# Reworking a minibinder against a cyanobacterial DUF1818 protein

The surface covered by the binder had two main parts: a helix bearing glutamines and a methionine, and the exposed edge of a glutamate-rich strand, with a loop running between them. It belonged to a DUF1818 domain-containing protein from Cyanobacteriota. All structures and binding effects described here were predicted by computation, and none was measured at the bench.

Target sequence: MTKQIHQGQGWRLGWDQSEQEFQGLLGTDNWAVELTAAEMQDFSTLLQQLASQMTEMQAHLMPEEALACEAETERVWLEVSGNPQAYSLRLMLISGRRVEGEWSVAATQALLTAIQLLPMTAHQV

Starting binder, 89 residues: MSEAEMFKEFKEAAEMAASKTFKELEKQGGKLLKSEYSVKKASEDTYSFFAKYTFVFKDGRKVSIIIALEAPEKDLEEEFRRMREFGKR

Predicted structure:
């Protein structure tokens, strides 16, 4: 219904379910890209998977070493890199518009919190 | 230690260090699709190691775990030992 915009230093995140094609917005202070609902859902799913993976690796891997995790679907590729307590995020849109983006450590942490607040529904057809 | 020996030691250490992570990804329904490794000389006495393990899930998504190590040759036995010991925890 109402457009939601979340933003902070180095990041922007938007959701508007009323849009016909591009319900999502994702970016930084200087750029943003519109995402389809499928792309935004993939972004949310993959980012949460990667955050969970970094936490799990902290429990089972050497925390002082540089680590990275990647995750992808047919539409979205994400990478987090750094250490489990402080990692940055990279994005590539795989299908269609071939967009790339990066977020700092602080922006990645804020994005992870903000993406979980969006009212995206799994039952939307 | 030769690069071939370095590669073998790193591969074993990385697999051990990541073993619990592999089990967790398999528990989530992931299947190991491929393992990739590299060793290269980064500078006069320093080597760079890379391991990437890619899992595929039933919904088609892929998740990869990347372990990288860069260290002087003199420190490699200690680094590989730390990786193996961490994996046994």
């Amino acid at each position: 219904m109402t457009k939601q915009i979340h933003q902070g230093q180095g990041w922007r995140l938007g959701w508007d379910q009323s849009e016909q094609e591009f319900q999502g917005l994702l970016g930084t202070d200087n750029w943003a890209v519109e995402l389809t609902a499928a792309e935004m859902q993939d972004f949310s799913t993959l980012l949460q998977q990667l955050a969970s993976q970094m936490t799990e690796m902290q429990a089972h891997l050497m925390p002082e070493e540089a680590l990275a995790c990647e995750a992808e679907t047919e539409r979205v590729w994400l990478e987090v890199s750094g250490n489990p307590q402080a990692y940055s995020l990279r994005l590539m849109l795989i299908s269609g518009r071939r967009v790339e983006g990066e977020w700092s450590v602080a922006a990645t942490q804020a994005l992870l919190t903000a993406i979980q607040l969006l009212p995206m529904t799994a039952h939307q057809v | 230690m030769s690069e071939a020996e370095m590669f073998k030691e790193f591969k074993e250490a990385a697999e051990m260090a990541a073993s619990k992570t592999f089990k967790e990804l398999e528990k989530q329904g992931g299947k190991l699709l491929k393992s990739e490794y590299s060793v290269k000389k980064a500078s006069e006495d320093t080597y760079s190691f890379f391991a990437k393990y890619t899992f595929v899930f039933k919904d088609g998504r892929k998740v990869s775990i990347i372990i990288a190590l860069e260290a002087p040759e003199k420190d490699l036995e200690e680094e590989f030992r730390r990786m193996r010991e961490f994996g046994k925890r």

The binder's first helix lay against the target helix, its third strand paired with the target strand, and its second helix reached the loop. Each candidate was built from the best design so far, called the reference, and compared with it.

## Glutamine in place of Glu24

With glutamine in place of the binder's Glu24, computed binding stayed about level. This first-helix side chain still rested against target Glu56 and added a hydrogen bond to target Gln53. The extra bond brought no evident benefit, and the starting design remained the reference.

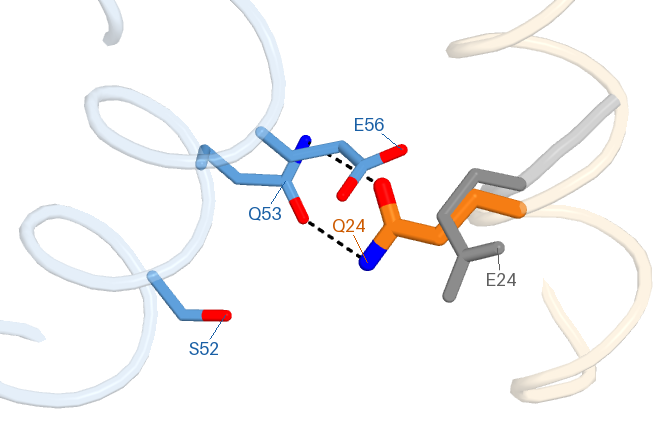
Glutamine (orange) in place of binder Glu24 (gray), with target Ser52, Gln53 and Glu56 in blue. Each close-up shows one of several predicted models, with close polar atoms joined by dashes; only those that persist from model to model count as bonds in the text.

## Tyrosine in place of Lys52

Tyrosine in place of Lys52, on the binder's second strand, lowered computed binding. Lysine had formed a salt bridge with target Glu70, whereas tyrosine found no lasting partner. A new contact between binder Ile66 and target Cys69 apparently could not make up for the lost charge pair.

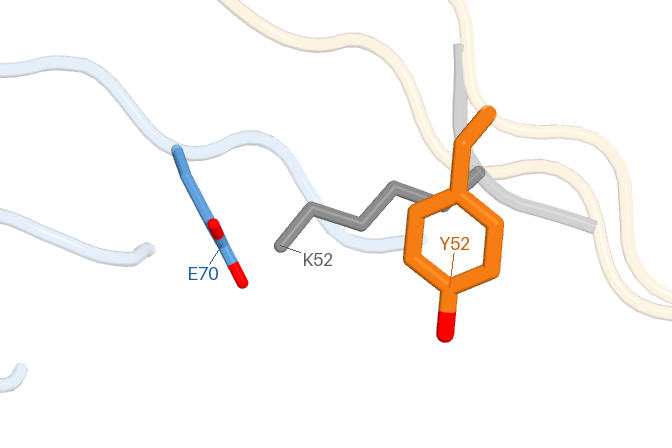
Tyrosine in place of binder Lys52, with target Glu70.

## Tryptophan in place of Lys62

The calculation strongly disfavored tryptophan in place of Lys62, on the binder's third strand. Lysine had lain against target Glu72, their backbones hydrogen-bonded. The candidate could not be placed reliably on the target, leaving no new contacts to interpret.

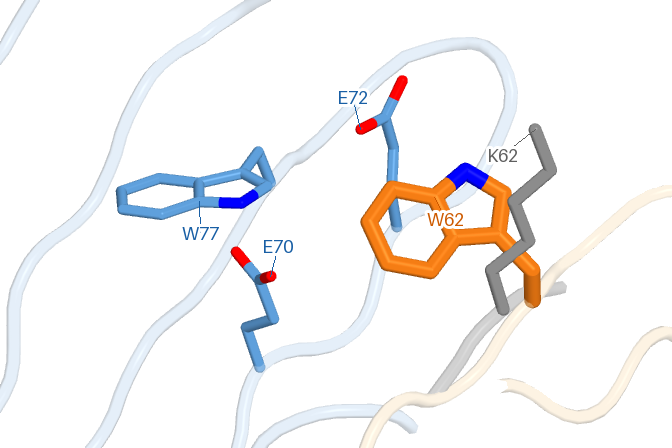
Tryptophan in place of binder Lys62, with target Glu70, Glu72 and Trp77.

## Glutamate in place of Ile66

Computed binding fell sharply with glutamate in place of the binder's Ile66. This third-strand isoleucine had shared a backbone hydrogen bond with target Ala68 and touched both it and target Glu70. Glutamate held no steady contact, and the binder sat differently, perhaps repelled by the acidic strand.

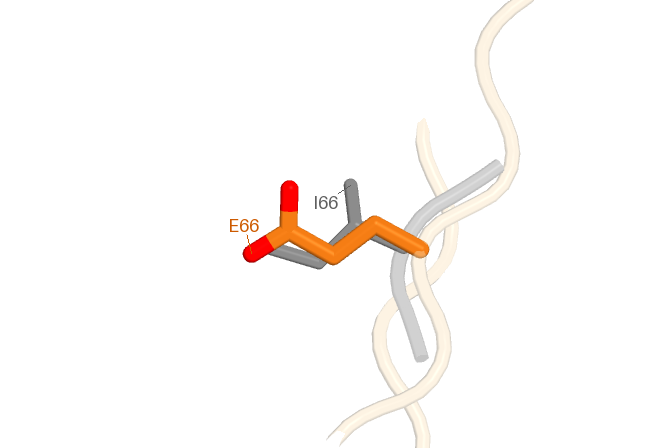
Glutamate in place of binder Ile66, with the old binder overlaid on the new pose.

## Serine in place of Lys62

Serine in place of the binder's Lys62 was disfavored. The backbone bond to target Glu72 survived, but the packing against it did not, and binder Ile65 lost touch with target Gln53. Together with the tryptophan result, this suggested that a long, positive side chain suited the acidic neighbor.

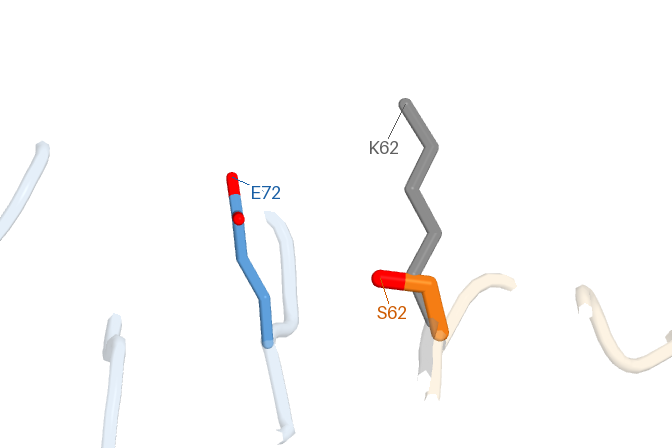
Serine in place of binder Lys62, with target Glu72.

## Phenylalanine in place of Ser64

Phenylalanine in place of Ser64, on the binder's third strand, sent computed binding down. The backbone bond to target Glu70 persisted and the ring lay across target Glu70 and Glu72, while binder Glu24 parted from target Glu56. A nonpolar ring may have been a poor match for those carboxylates.

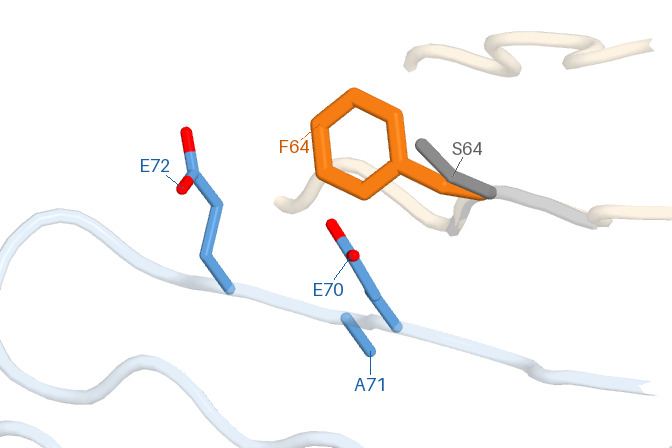
Phenylalanine in place of binder Ser64, with target Glu70, Ala71 and Glu72.

## Asparagine in place of Ser64

Asparagine in place of the binder's Ser64 was heavily disfavored. Where serine had paired with the backbone of target Glu70, no dependable arrangement of the complex emerged. Asparagine's generally low preference for strands may have contributed.

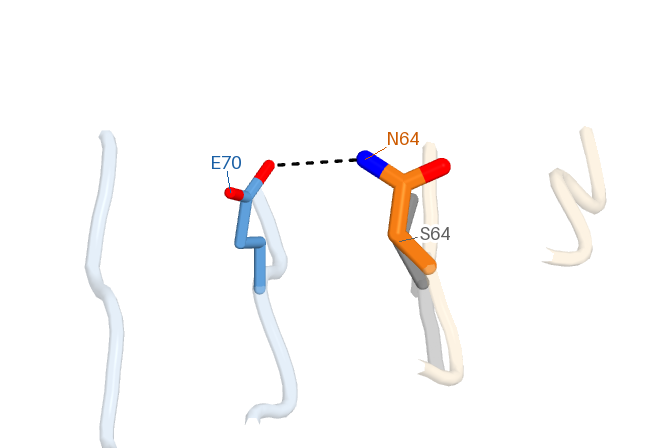
Asparagine in place of binder Ser64, with target Glu70.

## Tryptophan in place of Arg61

With tryptophan in place of Arg61, on the binder's third strand, computed binding dropped steeply. Arginine had touched target Leu46; the ring instead met target Leu50, Gln53 and Ala71, and the binder shifted. Binder Lys52 lost its salt bridge, and binder Leu25 and Gln28 changed partners. Accommodating the ring seemed to cost more than it returned.

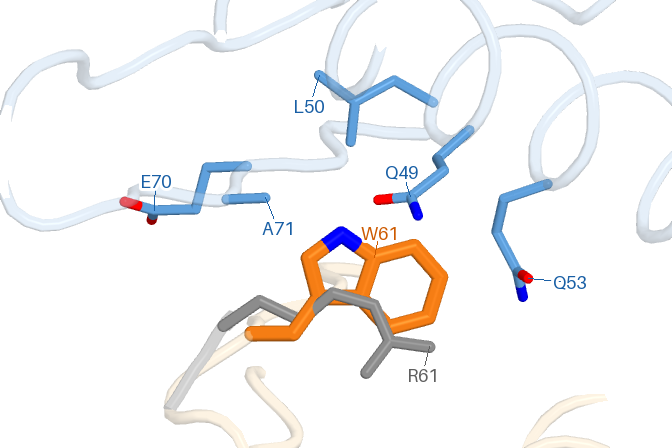
Tryptophan in place of binder Arg61, the old binder overlaid on the new pose, with target Gln49, Leu50, Gln53, Glu70 and Ala71.

## Alanine in place of Thr21

Computed binding went up with alanine in place of Thr21, in the binder's first helix. Alanine gave up threonine's hydrogen bond to target Glu56 but stayed against target Met57.

Elsewhere, binder Glu70 gained a backbone bond with target Glu64, and binder Arg82 traded its salt bridge with that residue for a hydrogen bond to the backbone of target His60. Binder Lys20 and Ile65 lost contacts, and binder Glu24 came near the like charge of target Glu56. The smaller side chain may have let the binder settle and extend its strand pairing. This candidate became the reference.

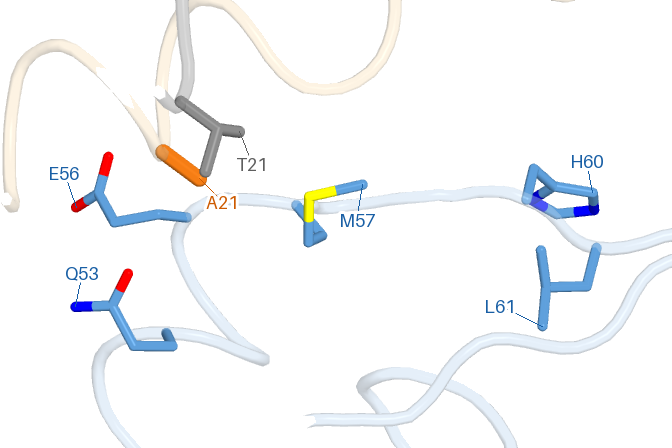
Alanine in place of binder Thr21, with target Gln53, Glu56, Met57, His60 and Leu61.

## Glutamine in place of Ser64

Against the new reference, glutamine in place of the binder's Ser64 was strongly disfavored. The backbone bond to target Glu70 remained, but binder Lys52 lost its salt bridge to that glutamate. Every replacement for this serine was larger and lowered computed binding, suggesting limited room, although size alone did not explain why phenylalanine cost less.

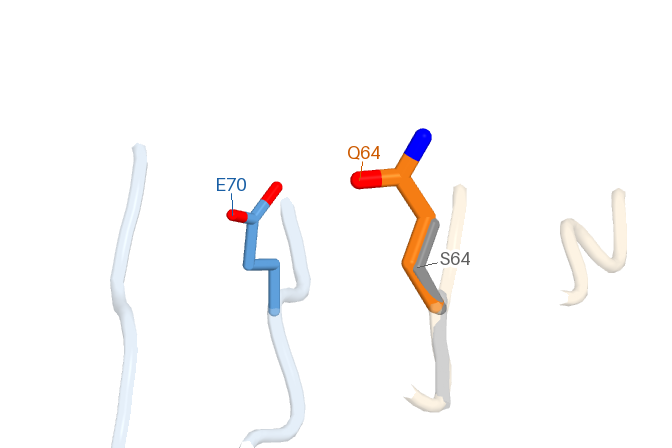
Glutamine in place of binder Ser64, with target Glu70.

## Isoleucine in place of Glu3

Isoleucine in place of Glu3, early in the binder's first helix, greatly reduced computed binding. Glutamate had made no steady contact, whereas isoleucine met target Gln53 and Met57 with the binder positioned differently. A new hydrophobic spot may have encouraged a competing, poorer arrangement.

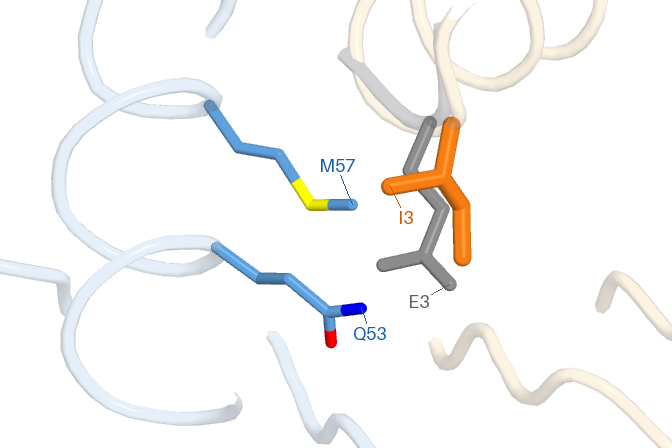
Isoleucine in place of binder Glu3, the old binder overlaid on the new pose, with target Gln53 and Met57.

## Glutamate in place of Ile66, alongside Ala21

Glutamate in place of Ile66, now in the binder carrying Ala21, was disfavored. This time it kept the backbone bond and packing with target Ala68. However, isoleucine's packing on target Glu70 gave way to a negative charge near target Glu70 and Glu79, making repulsion a likely cause.

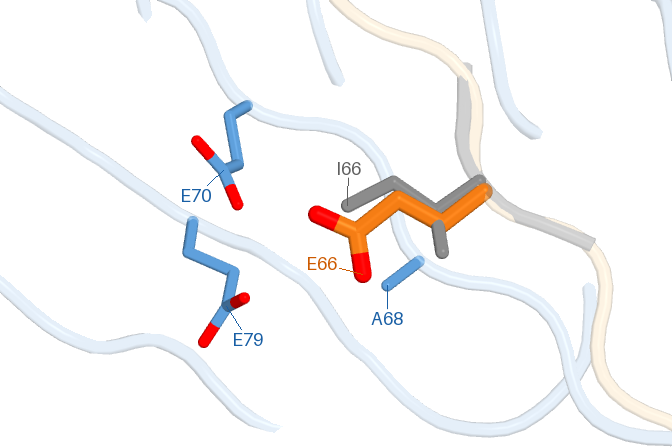
Glutamate in place of binder Ile66, with target Ala68, Glu70 and Glu79.

## Arginine in place of Glu24

Computed binding went far down with arginine in place of the binder's Glu24. Arginine still leaned on target Glu56 and turned a like-charge encounter into a salt bridge. These seemingly helpful contacts did not explain the result.

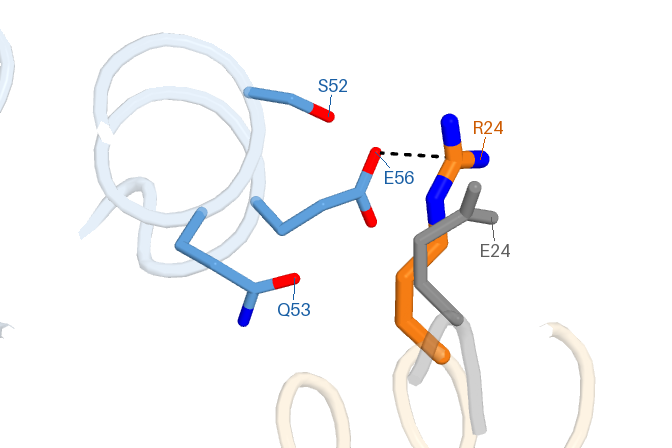
Arginine in place of binder Glu24, with target Ser52, Gln53 and Glu56.

## Methionine in place of Leu25

The calculation strongly disfavored methionine in place of Leu25, in the binder's first helix. Both side chains touched target Gln53, though binder Arg82 lost its bond to the backbone of target His60. So small a change hardly accounted for so large a drop.

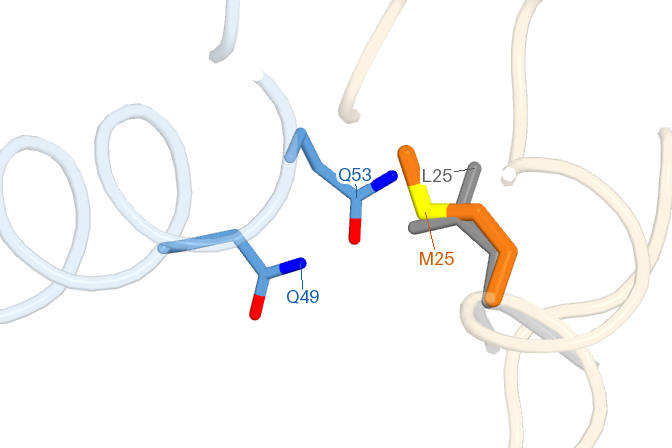
Methionine in place of binder Leu25, with target Gln49 and Gln53.

## Tyrosine in place of Leu25

Tyrosine in place of the binder's Leu25 cut computed binding sharply. Leucine had nestled against target Gln53, but with tyrosine the binder's placement was uncertain. Leucine's compact, branched shape perhaps fitted better than either a longer chain or a ring.

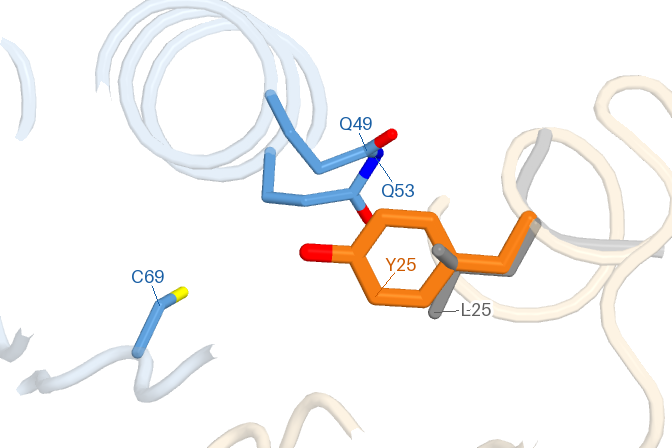
Tyrosine in place of binder Leu25, overlaid on the earlier design's pose, with target Gln49, Gln53 and Cys69.

## Phenylalanine in place of Ala17

Phenylalanine in place of Ala17, in the binder's first helix, was favored by the calculation. Alanine had only grazed target Met57, while the ring packed against both target Met57 and Ala59. Covering this nonpolar patch probably outweighed the loss of the bond from binder Arg82 to target His60. The candidate, carrying Phe17 and Ala21, became the reference.

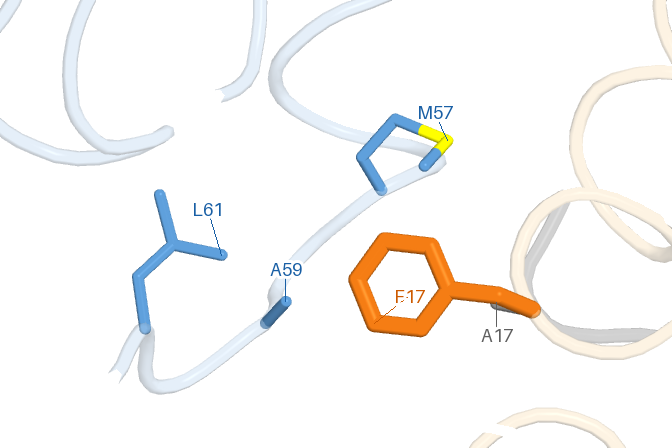
Phenylalanine in place of binder Ala17, with target Met57, Ala59 and Leu61.

## Tyrosine in place of Ala18

Tyrosine in place of the binder's neighboring Ala18 left computed binding essentially unchanged. Contact with target Met57 gave way to a hydrogen bond with target Glu65. Among other rearrangements, binder Phe17 moved from target Met57 and Ala59 to target Met62. Gains and losses apparently balanced, and the reference was kept.

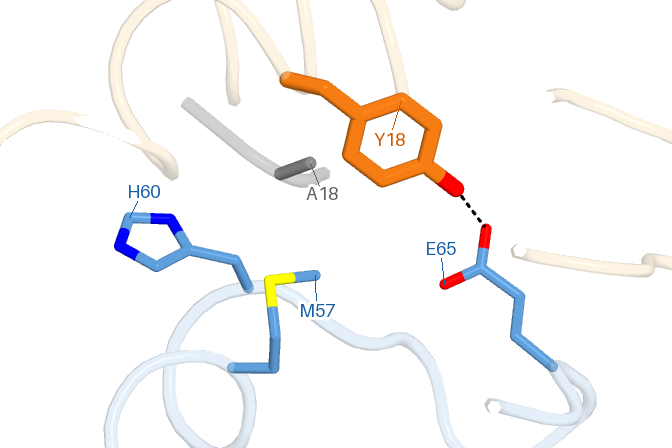
Tyrosine in place of binder Ala18, with target Met57, His60 and Glu65.

## Arginine in place of Ile66

Arginine in place of the binder's Ile66 was neither favored nor disfavored. It preserved isoleucine's contacts and added salt bridges to target Glu70 and Glu79. Binder Arg82 regained its bond to target His60, while binder Phe86 left target Met57. The cost of desolvating and ordering arginine may have offset the bridges, and the replacement was not carried forward.

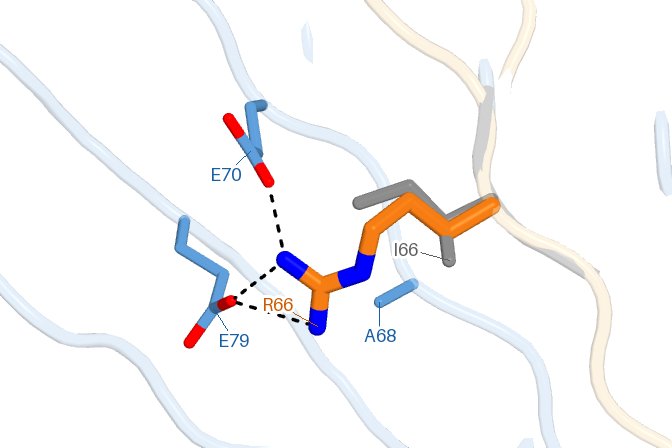
Arginine in place of binder Ile66, with target Ala68, Glu70 and Glu79.

## The resulting design

The best design carried phenylalanine in place of Ala17 and alanine in place of Thr21. Its computed binding was far above that of the start, and its interface was predicted with confidence.

Final sequence: MSEAEMFKEFKEAAEMFASKAFKELEKQGGKLLKSEYSVKKASEDTYSFFAKYTFVFKDGRKVSIIIALEAPEKDLEEEFRRMREFGKR

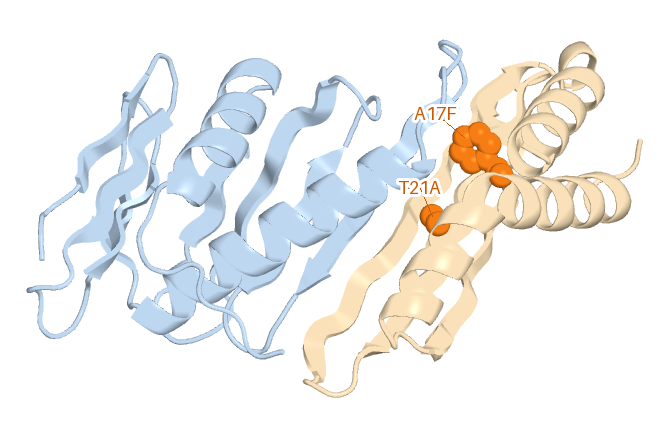
The whole final complex, with the target pale blue, the binder pale orange and the replaced side chains as orange spheres.

## What this target wanted from a binder

Around target Met57, the predictions favored nonpolar cover from the binder's first helix: an aromatic ring at position 17 and a small alanine at 21, with binder Phe86 joining from the second helix. Binder Leu25 was best left against target Gln53. Binder position 18 accepted alanine or tyrosine, and 24 accepted glutamate or glutamine.

Along the acidic strand and adjoining loop, the modelled interface rested on backbone pairing by binder positions 62, 64, 66, 68 and 70. The calculation favored lysines at binder positions 52 and 62, a small serine at 64, and isoleucine or arginine at 66.

On the binder, the predictions argued against negative charge at 66, larger residues at 64, tryptophan at 61 or 62, methionine or tyrosine at 25, arginine at 24, and isoleucine at the outlying position 3. An added hydrogen bond or salt bridge was not enough to raise computed binding; the favored designs fitted the methionine patch while keeping the strands paired.